# A minibinder against ribosomal protein S18-alanine N-acetyltransferase

The starting design was a 72-residue minibinder that lay against its target, ribosomal protein S18-alanine N-acetyltransferase from Gammaproteobacteria, with two helices and an N-terminal loop. Binding was never measured; all structures and outcomes here are computed predictions.

Target sequence: MSSGITTKTKPTIKLISISYNRLSRNDIDSIVPIEQQNSHNPWSKNQLIESILNPTNLCYSISIKNQIIGFLMAMPALDTADILNISINKAFQGKGYGNKLLHYLIKELKDRMISQLILEVRVSNQAAIAFYLKHGFEEISLRKNYYMNNSKHPNQKEDGIIMRLKF

Starting binder sequence: NDENDTDRDSPYFQVGAAALFVQHIEDVLGRHQAIDPDPGDPVIVKLVIELAEAREDLAAAEENLRRWEGEQ

The predicted pose of the binder on its target:
């Protein structure tokens, strides 16, 4: 195997201007491409808009230099919130931004007296499962045949793993 | 219509939005039932109540659309 390249430079770590905002309808053109590149079964533009406008949802973006690089949508109920959708732009994955967005959500949830976060991921999505396990989520249940595709029954019936983070 | 595909006053948008809201609550409720099927769990009770309310809102939106279409 050829030699590795030893070009290790000390990156100059500067304060990166990260901002968090509630999503609005004006953000739709920014989040549709992120949803499409990351999801095997992406939400439609109308599904994204409905979630943004729904008053029961908490929908936030994470941005660098005023460019949205990720978003999440959550639905609270009493002491629990469920993640409906979460996505980070591929160019920014693996750099901790998903964790930063989750921490922002957790802070907002604590202010609302919410103490646990629930999500569901396809059993085949090993990267997401590993990410959530690394960040303190636990696998707590399984939901069979979660993928009920209305337009066509799934060619691949797939279970969903339900995961929980207590905080 | 093109400028207002998601016009909140549109009867078509209102039915679509209400239906999606019902679907999201059904999804979340099913998730919690898979965790603990205790029908007395407070979160499950709240979601069941919210689902019933959302279904009433959907039925109202559907009736409003039927009236609107009947005025063609």
């Amino acid at each position: 195997m050829s030699s590795g390249i030893t070009t290790k430079t000390k990156p100059t770590i500067k304060l990166i201007s990260i901002s968090y905002n509630r999503l609005s309808r004006n953000d739709i053109d920014s989040i549709v491409p992120i949803e499409q590149q990351n999801s095997h079964n992406p939400w439609s533009k109308n599904q994204l808009i409905e979630s943004i406008l729904n008053p029961t949802n908490l929908c936030y973006s994470i941005s660098i230099k005023n460019q949205i690089i990720g978003f999440l949508m959550a639905m609270p109920a009493l002491d629990t919130a469920d993640i409906l959708n979460i996505s980070i732009n591929k160019a920014f994955q693996g750099k901790g931004y998903g964790n930063k967005l989750l921490h922002y959500l957790i802070k907002e949830l604590k202010d609302r007296m919410i103490s646990q976060l629930i999500l569901e991921v396809r059993v085949s999505n090993q990267a997401a499962i590993a990410f959530y396990l690394k960040h303190g989520f636990e696998e707590i249940s399984l939901r069979k045949n979660y993928y009920m595709n209305n337009s066509k029954h799934p060619n691949q019936k797939e279970d969903g793993i339900i995961m929980r983070l207590k905080f | 219509n093109d400028e207002n595909d998601t016009d909140r006053d549109s009867p078509y948008f209102q039915v679509g939005a209400a239906a999606l809201f019902v679907q999201h609550i059904e999804d979340v409720l099913g998730r919690h039932q898979a965790i603990d099927p205790d029908p007395g769990d407070p979160v499950i009770v709240k979601l069941v109540i919210e689902l019933a309310e959302a279904r009433e809102d959907l039925a109202a939106a559907e009736e409003n659309l039927r009236r609107w279409e009947g005025e063609q």

Helix 1 supplied most of the interface. Its early and middle turns rested on target W43, Q47, E50 and N54, while its far end reached strands bearing the charged D82, E120 and R143 and the nonpolar I118, I140 and I162. Helix 2 met target A77 and L78, and the loop touched target L53.

Each design was made from the baseline, meaning the best design up to that point, and compared with it. Replacements were carried forward only where stated.

## The middle of the interface

The first design carried H24Q, in helix 1, where the histidine had rested against target W43. The replacement was predicted to be advantageous and entered the baseline. Q24 formed a hydrogen bond to target S51 and lay against M75 and L84. A flexible side chain ending in an amide probably reached the serine hydroxyl more easily than the ring could.

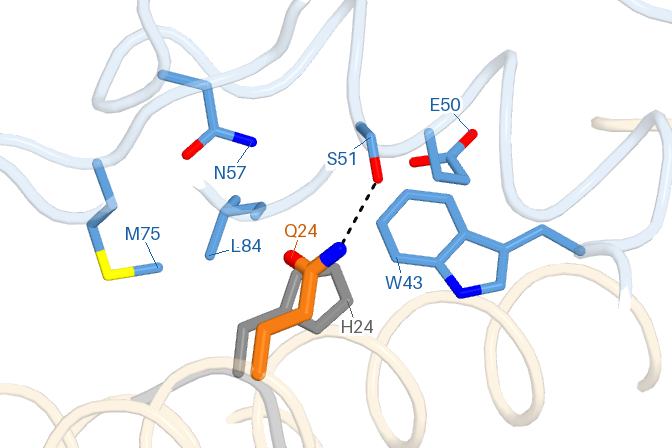
H24Q among target W43, S51, M75 and L84, with the old side chain in gray, the new one in orange and target residues in blue. In every panel, a dashed line is a polar contact in that particular model; a bond that most other predictions lack is treated as absent in the text.

E50M changed a binder glutamate in helix 2 that had no consistent partner on the target. The prediction was advantageous, and the methionine was kept. Binder M50 settled against target M75, which suggested that a nonpolar side chain suited this spot better than an unpaired charge.

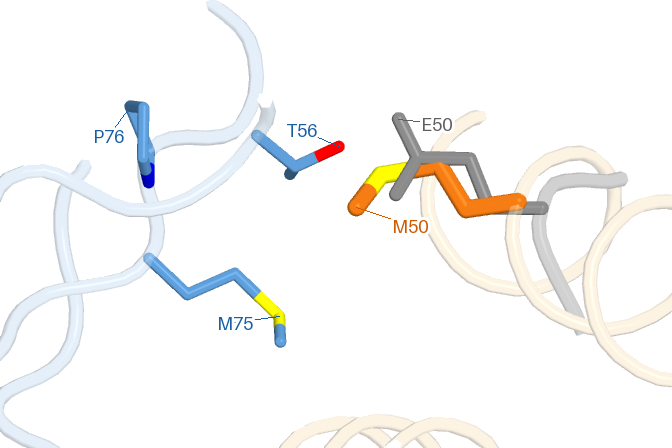
Binder E50M beside target T56, M75 and P76.

## The N-terminal loop and the ends of the helices

Early in helix 1, F13D removed a ring that had leaned on target N46. This was predicted to be tolerated, with no real change, so F13 stayed. The aspartate made no lasting contact, while binder L20 picked up target N46. The ring apparently contributed little in this background.

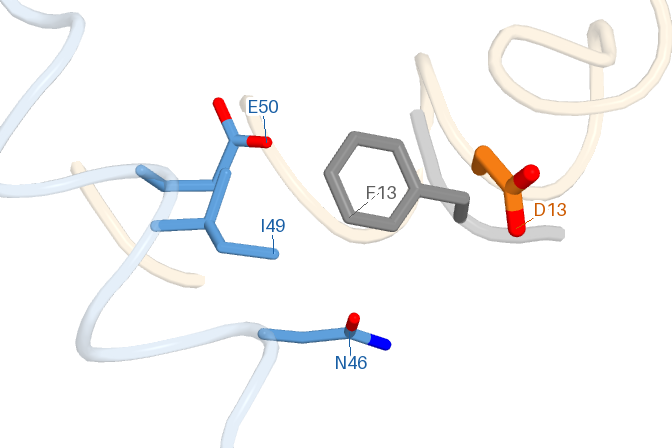
F13D near target N46, I49 and E50.

The next design was R8V+G30S+R31T. Binder R8 had touched target L53 while sitting near the like-charged R25, and binder G30 had only grazed target R143. Binder R31 had formed salt bridges with target D82 and E120, hydrogen-bonded to the I83 backbone and contacted I118, E120 and I162, all close to the positive R143. Together the replacements were predicted to be advantageous, and all three joined the baseline.

V8 lay against target R25 and L53. S30 hydrogen-bonded to target R143, partly through backbone, and T31 hydrogen-bonded to target E120 and R143 while touching I162. Elsewhere, binder T6 gained target I49, binder F13 shifted from target N46 to I49 and L53, and binder D27 lost hydrogen bonds to target R143 and Y146. Less repulsion between arginines, along with the new hydrogen bonds, may have outweighed the lost salt bridges, although no single replacement could be credited.

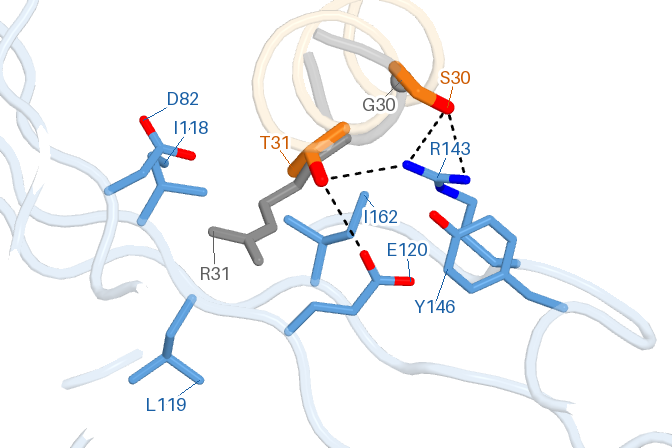
G30S+R31T with target D82, E120, R143 and I162.

K46R exchanged a helix 2 lysine that lay along target A77 and L78. Arginine was predicted to be tolerated but brought no gain, and it was not kept. It touched the same residues, presumably because either side chain offers a long aliphatic stem.

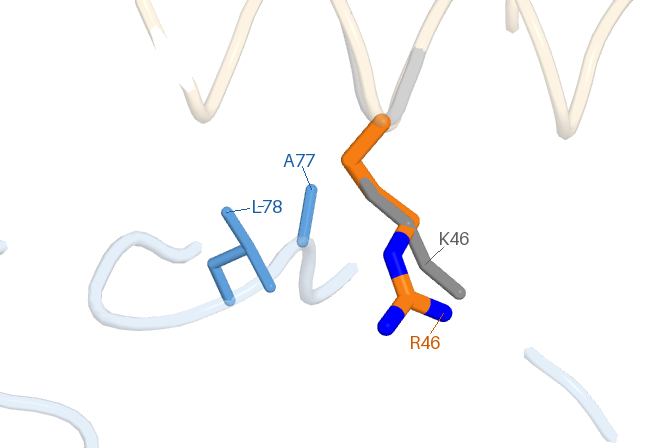
K46R next to target A77 and L78.

In T6N+S30H+P42L, the old threonine had made a backbone hydrogen bond with target R25, hydrogen-bonded to N46 and touched I49. Binder S30 had bonded to target R143, and binder P42 had just brushed target L78. The combination was predicted to be damaging. N6 kept only a faint contact with target N46, H30 rested on target R143 without hydrogen bonding, and L42 hardly reached target L78. Lost hydrogen bonds at binder positions 6 and 30 were the likely cost, but their shares could not be separated.

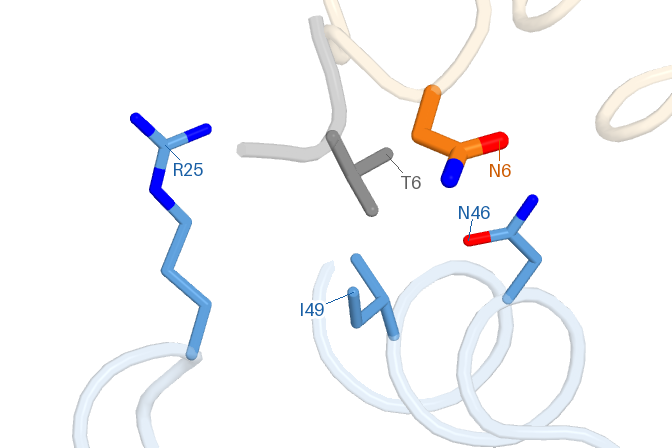
T6N with target R25, N46 and I49.

## Along helix 1 and its flanks

V8I+A17L+L20F enlarged three nonpolar side chains. V8 had contacted target R25 and L53, A17 target E50, and L20 target Q47 and E50. The set came out as tolerated in the prediction, level with the baseline, which stood. I8 retained only target R25, L17 stayed on target E50, and F20 added target W43 and S51. Binder Q24 also gained a hydrogen bond to target N57. There seemed to be room for more bulk, though the contacts did not explain why it earned nothing.

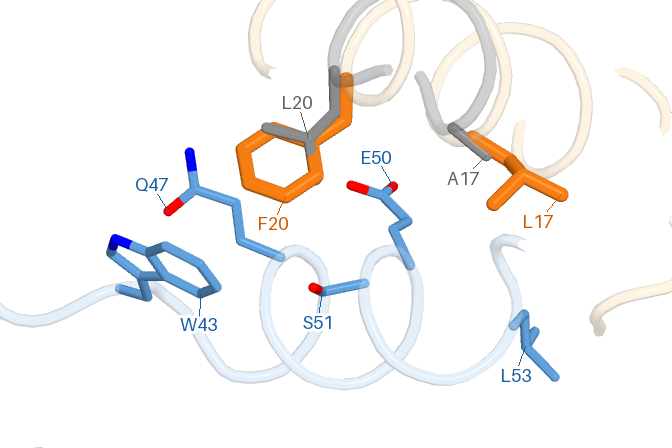
A17L+L20F against target W43, Q47, E50, S51 and L53.

F13R+Q24G+K46I altered both helices. Binder F13 had covered target I49, E50 and L53, Q24 had hydrogen-bonded to target S51, and K46 had lain on target A77 and L78. This design was predicted to be severely damaging. It could not be placed reliably on the target, so no new contacts could be read. Glycine may have weakened helix 1 as well as removing the amide, and arginine may have suited the largely nonpolar patch poorly, but no cause was isolated.

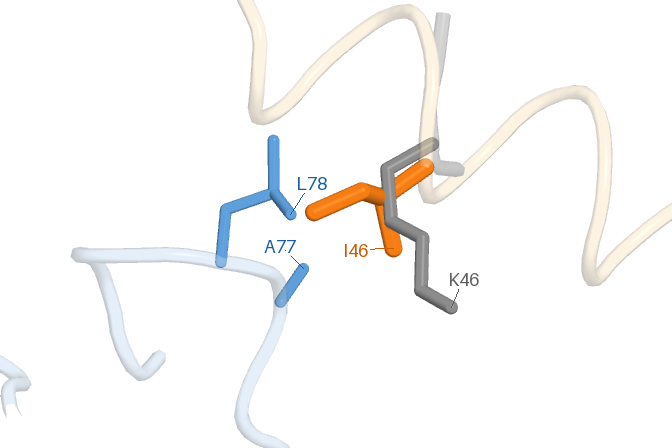
K46I by target A77 and L78, with the variant superimposed on the baseline's pose.

D27N neutralized a binder aspartate that by then only skimmed target R143 and Y146. The amide was predicted to be tolerated, with no net effect. N27 remained at the fringe of target R143, while binder Q24 gained target M75 and L84 and binder F13 lost target E50 and L53. The charge at position 27 appeared dispensable in this baseline.

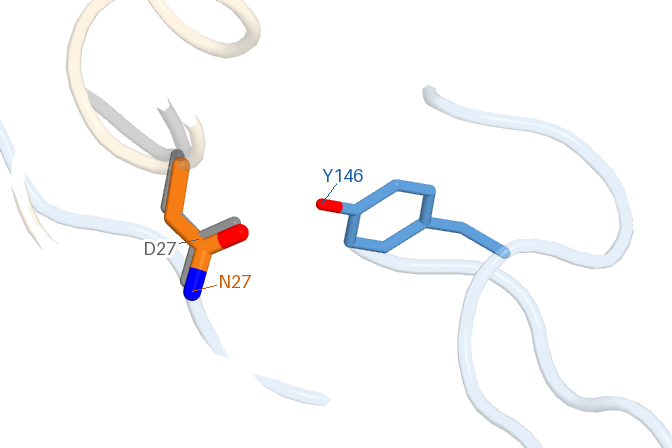
D27N near target Y146.

At the end of helix 1, I35E replaced an isoleucine nestled among target I118, I140 and I162. The predicted effect was strongly damaging. Of that cluster, E35 touched only I140. A carboxylate is costly to strip of water, and the isoleucine side chains offered it no polar partner, which probably accounted for the loss.

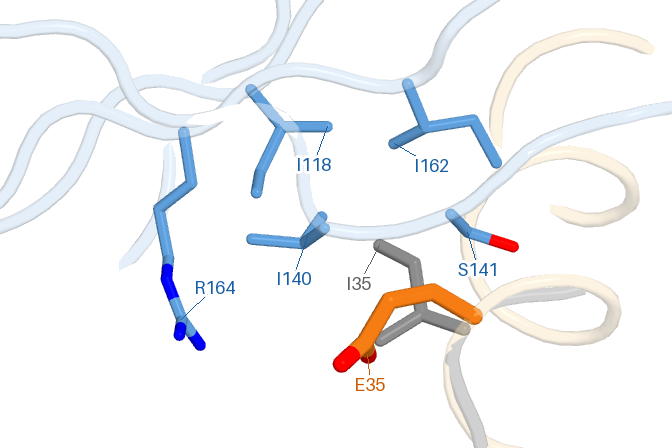
I35E with target I118, I140, S141, I162 and R164.

F21Y added a hydroxyl to a binder ring that had sat on target N54, T56 and M75. Tyrosine was predicted to be tolerated, without advantage. Y21 stayed on target N54 and hydrogen-bonded to T56 but left M75, and binder F13 moved from target E50 and L53 to N46. The polar gain may have roughly balanced the lost packing.

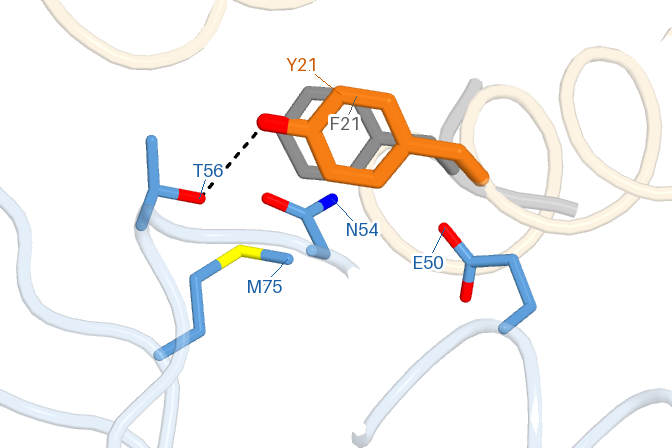
F21Y beside target N54, T56 and M75.

## The target surface around M75 and D82

H32F replaced a binder histidine that had rested on target T80 and D82 and hydrogen-bonded to the latter. The design was predicted to be highly damaging. F32 touched target T80 and I118 but no longer engaged D82. Among other shifts, binder A34 lost its backbone hydrogen bond to target S141, and binder F13 lost contacts while Q24 gained some. Since both side chains are flat rings, the likeliest explanation was that the target aspartate needed histidine's polar nitrogen.

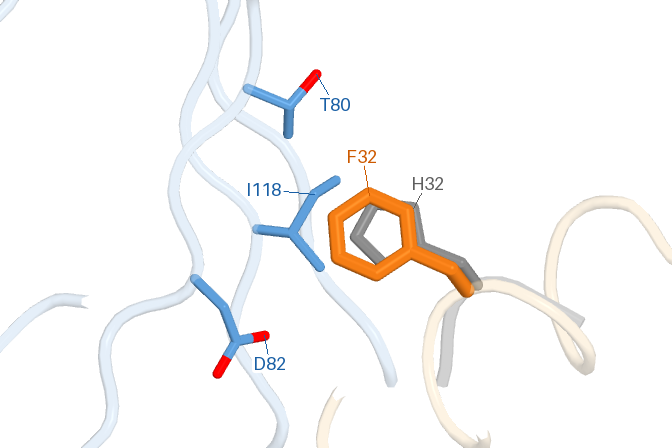
H32F with target T80, D82 and I118.

M50L put a branched side chain in place of the binder methionine that had contacted target M75. Leucine was predicted to be damaging. It made only glancing contact with target T56, and binder K46 lost target A77. New contacts from binder A17 to target E50 and from binder V43 to target L78 evidently did not compensate. As with the original glutamate, M75 was left untouched by this position, suggesting that both reach and nonpolar character mattered.

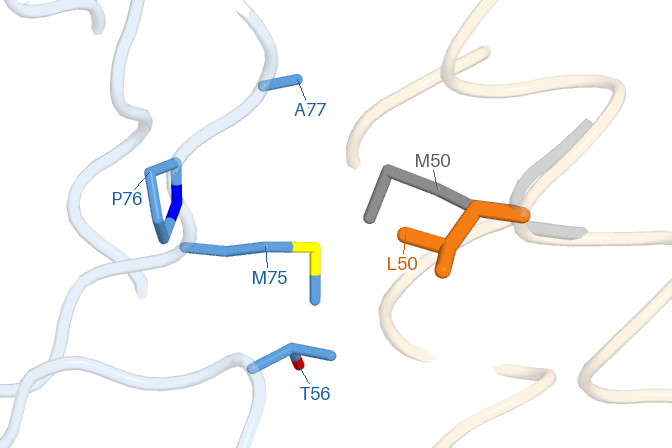
M50L near target T56, M75, P76 and A77.

With V28K, a lysine took the place of a binder valine seated on target M75 and D82. The predicted outcome was damaging. K28 kept those contacts and added a hydrogen bond to the target I83 backbone, while binder A34 lost its bond to target S141. The contacts alone did not explain the result; confining a long, charged side chain may have cost more than it returned.

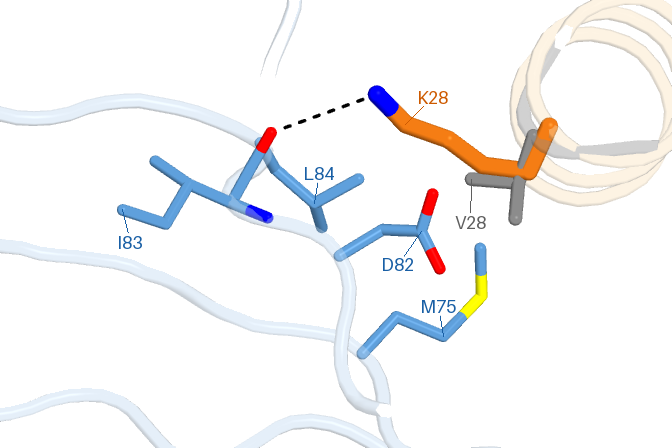
V28K among target M75, D82, I83 and L84.

F21Q removed the binder ring from target N54, T56 and M75. It was predicted to be tolerated, leaving the design about even with the baseline. Q21 lay against target N54 and hydrogen-bonded to it, binder Q24 bonded to target N57, and binder M50 reached target T56. As with tyrosine, polar contacts seemed able to stand in for some packing.

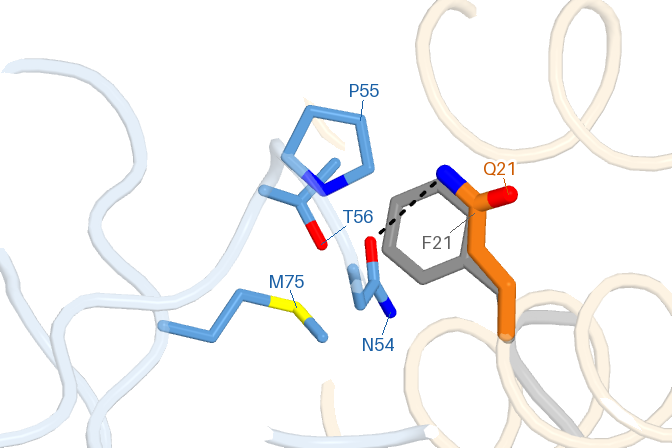
F21Q with target N54, P55, T56 and M75.

E3H+N4D+V28S changed two binder loop residues that had scarcely touched target K45, along with the valine on target M75 and D82. The trio was predicted to be tolerated, with no clear difference. H3 and D4 found no stable partners, and S28 hydrogen-bonded to target D82. Binder H32 shifted its packing from target D82 to I118, M50 lost target M75, and A34 lost its bond to target S141, so that bond was probably not essential. Small size may have let serine fit better than lysine, though serine was not tested alone.

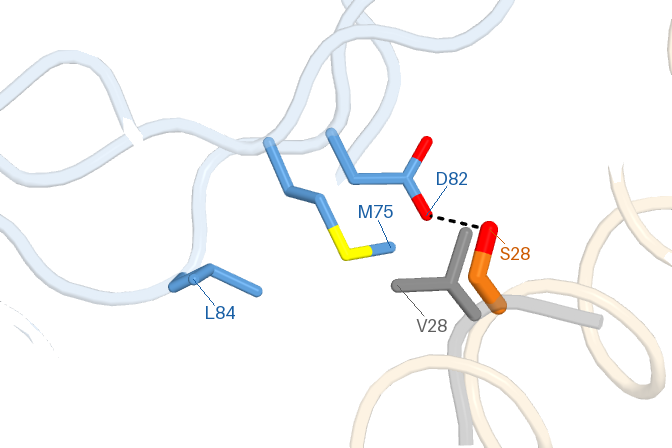
V28S beside target M75, D82 and L84.

## The loop beside target R25

V8P placed a proline where the binder valine had touched target R25 and L53. Proline was predicted to be tolerated, neither helping nor hurting, and valine was retained. P8 kept only target R25, as isoleucine had, so contact with L53 from this position appeared optional.

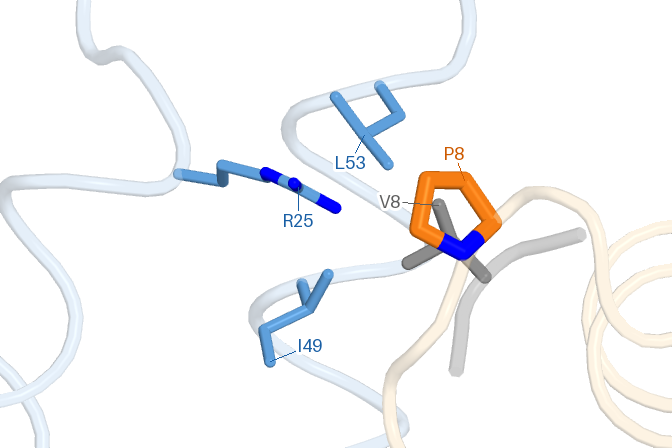
V8P near target R25, I49 and L53.

## The whole interface

The best design was R8V+H24Q+G30S+R31T+E50M. It ranked far above the start, and its interface was predicted with confidence.

Final binder sequence: NDENDTDVDSPYFQVGAAALFVQQIEDVLSTHQAIDPDPGDPVIVKLVIMLAEAREDLAAAEENLRRWEGEQ

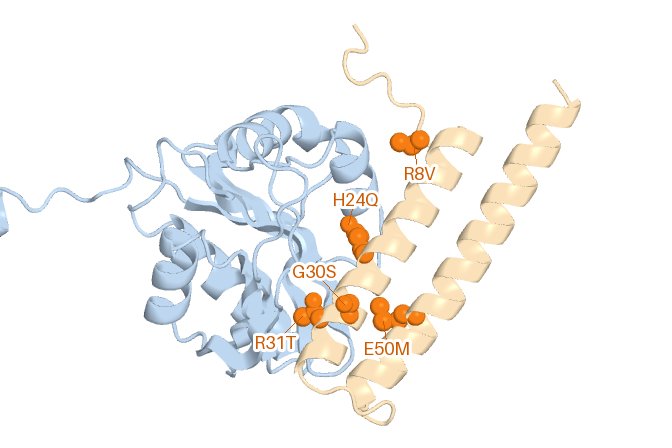
The final complex, with the target in pale blue, the binder in pale orange and side chains that differ from the start as orange spheres.

The predictions favor a binder anchored by the far end of helix 1, with a nonpolar side chain like I35 against target I118, I140 and I162, and a hydrogen-bonding one like H32 at target D82. In the middle, they favor glutamine at binder position 24 for target S51 and a long, flexible methionine at position 50 for target M75. Small hydroxyl-bearing residues at binder positions 30 and 31, facing target R143 and E120, and an uncharged residue at position 8 near target R25 were favored as a group. Binder T6 also appears worth keeping, though it was only changed alongside other residues.

Binder positions 13, 17, 20, 21, 27 and 46 each accepted an alternative without predicted gain, and position 28 seems to suit a small side chain. The predictions argue against a carboxylate at 35, a nonpolar ring at 32, lysine at 28 and the shorter leucine at 50, and against combinations that strip hydrogen bonds from positions 6, 24 or 30.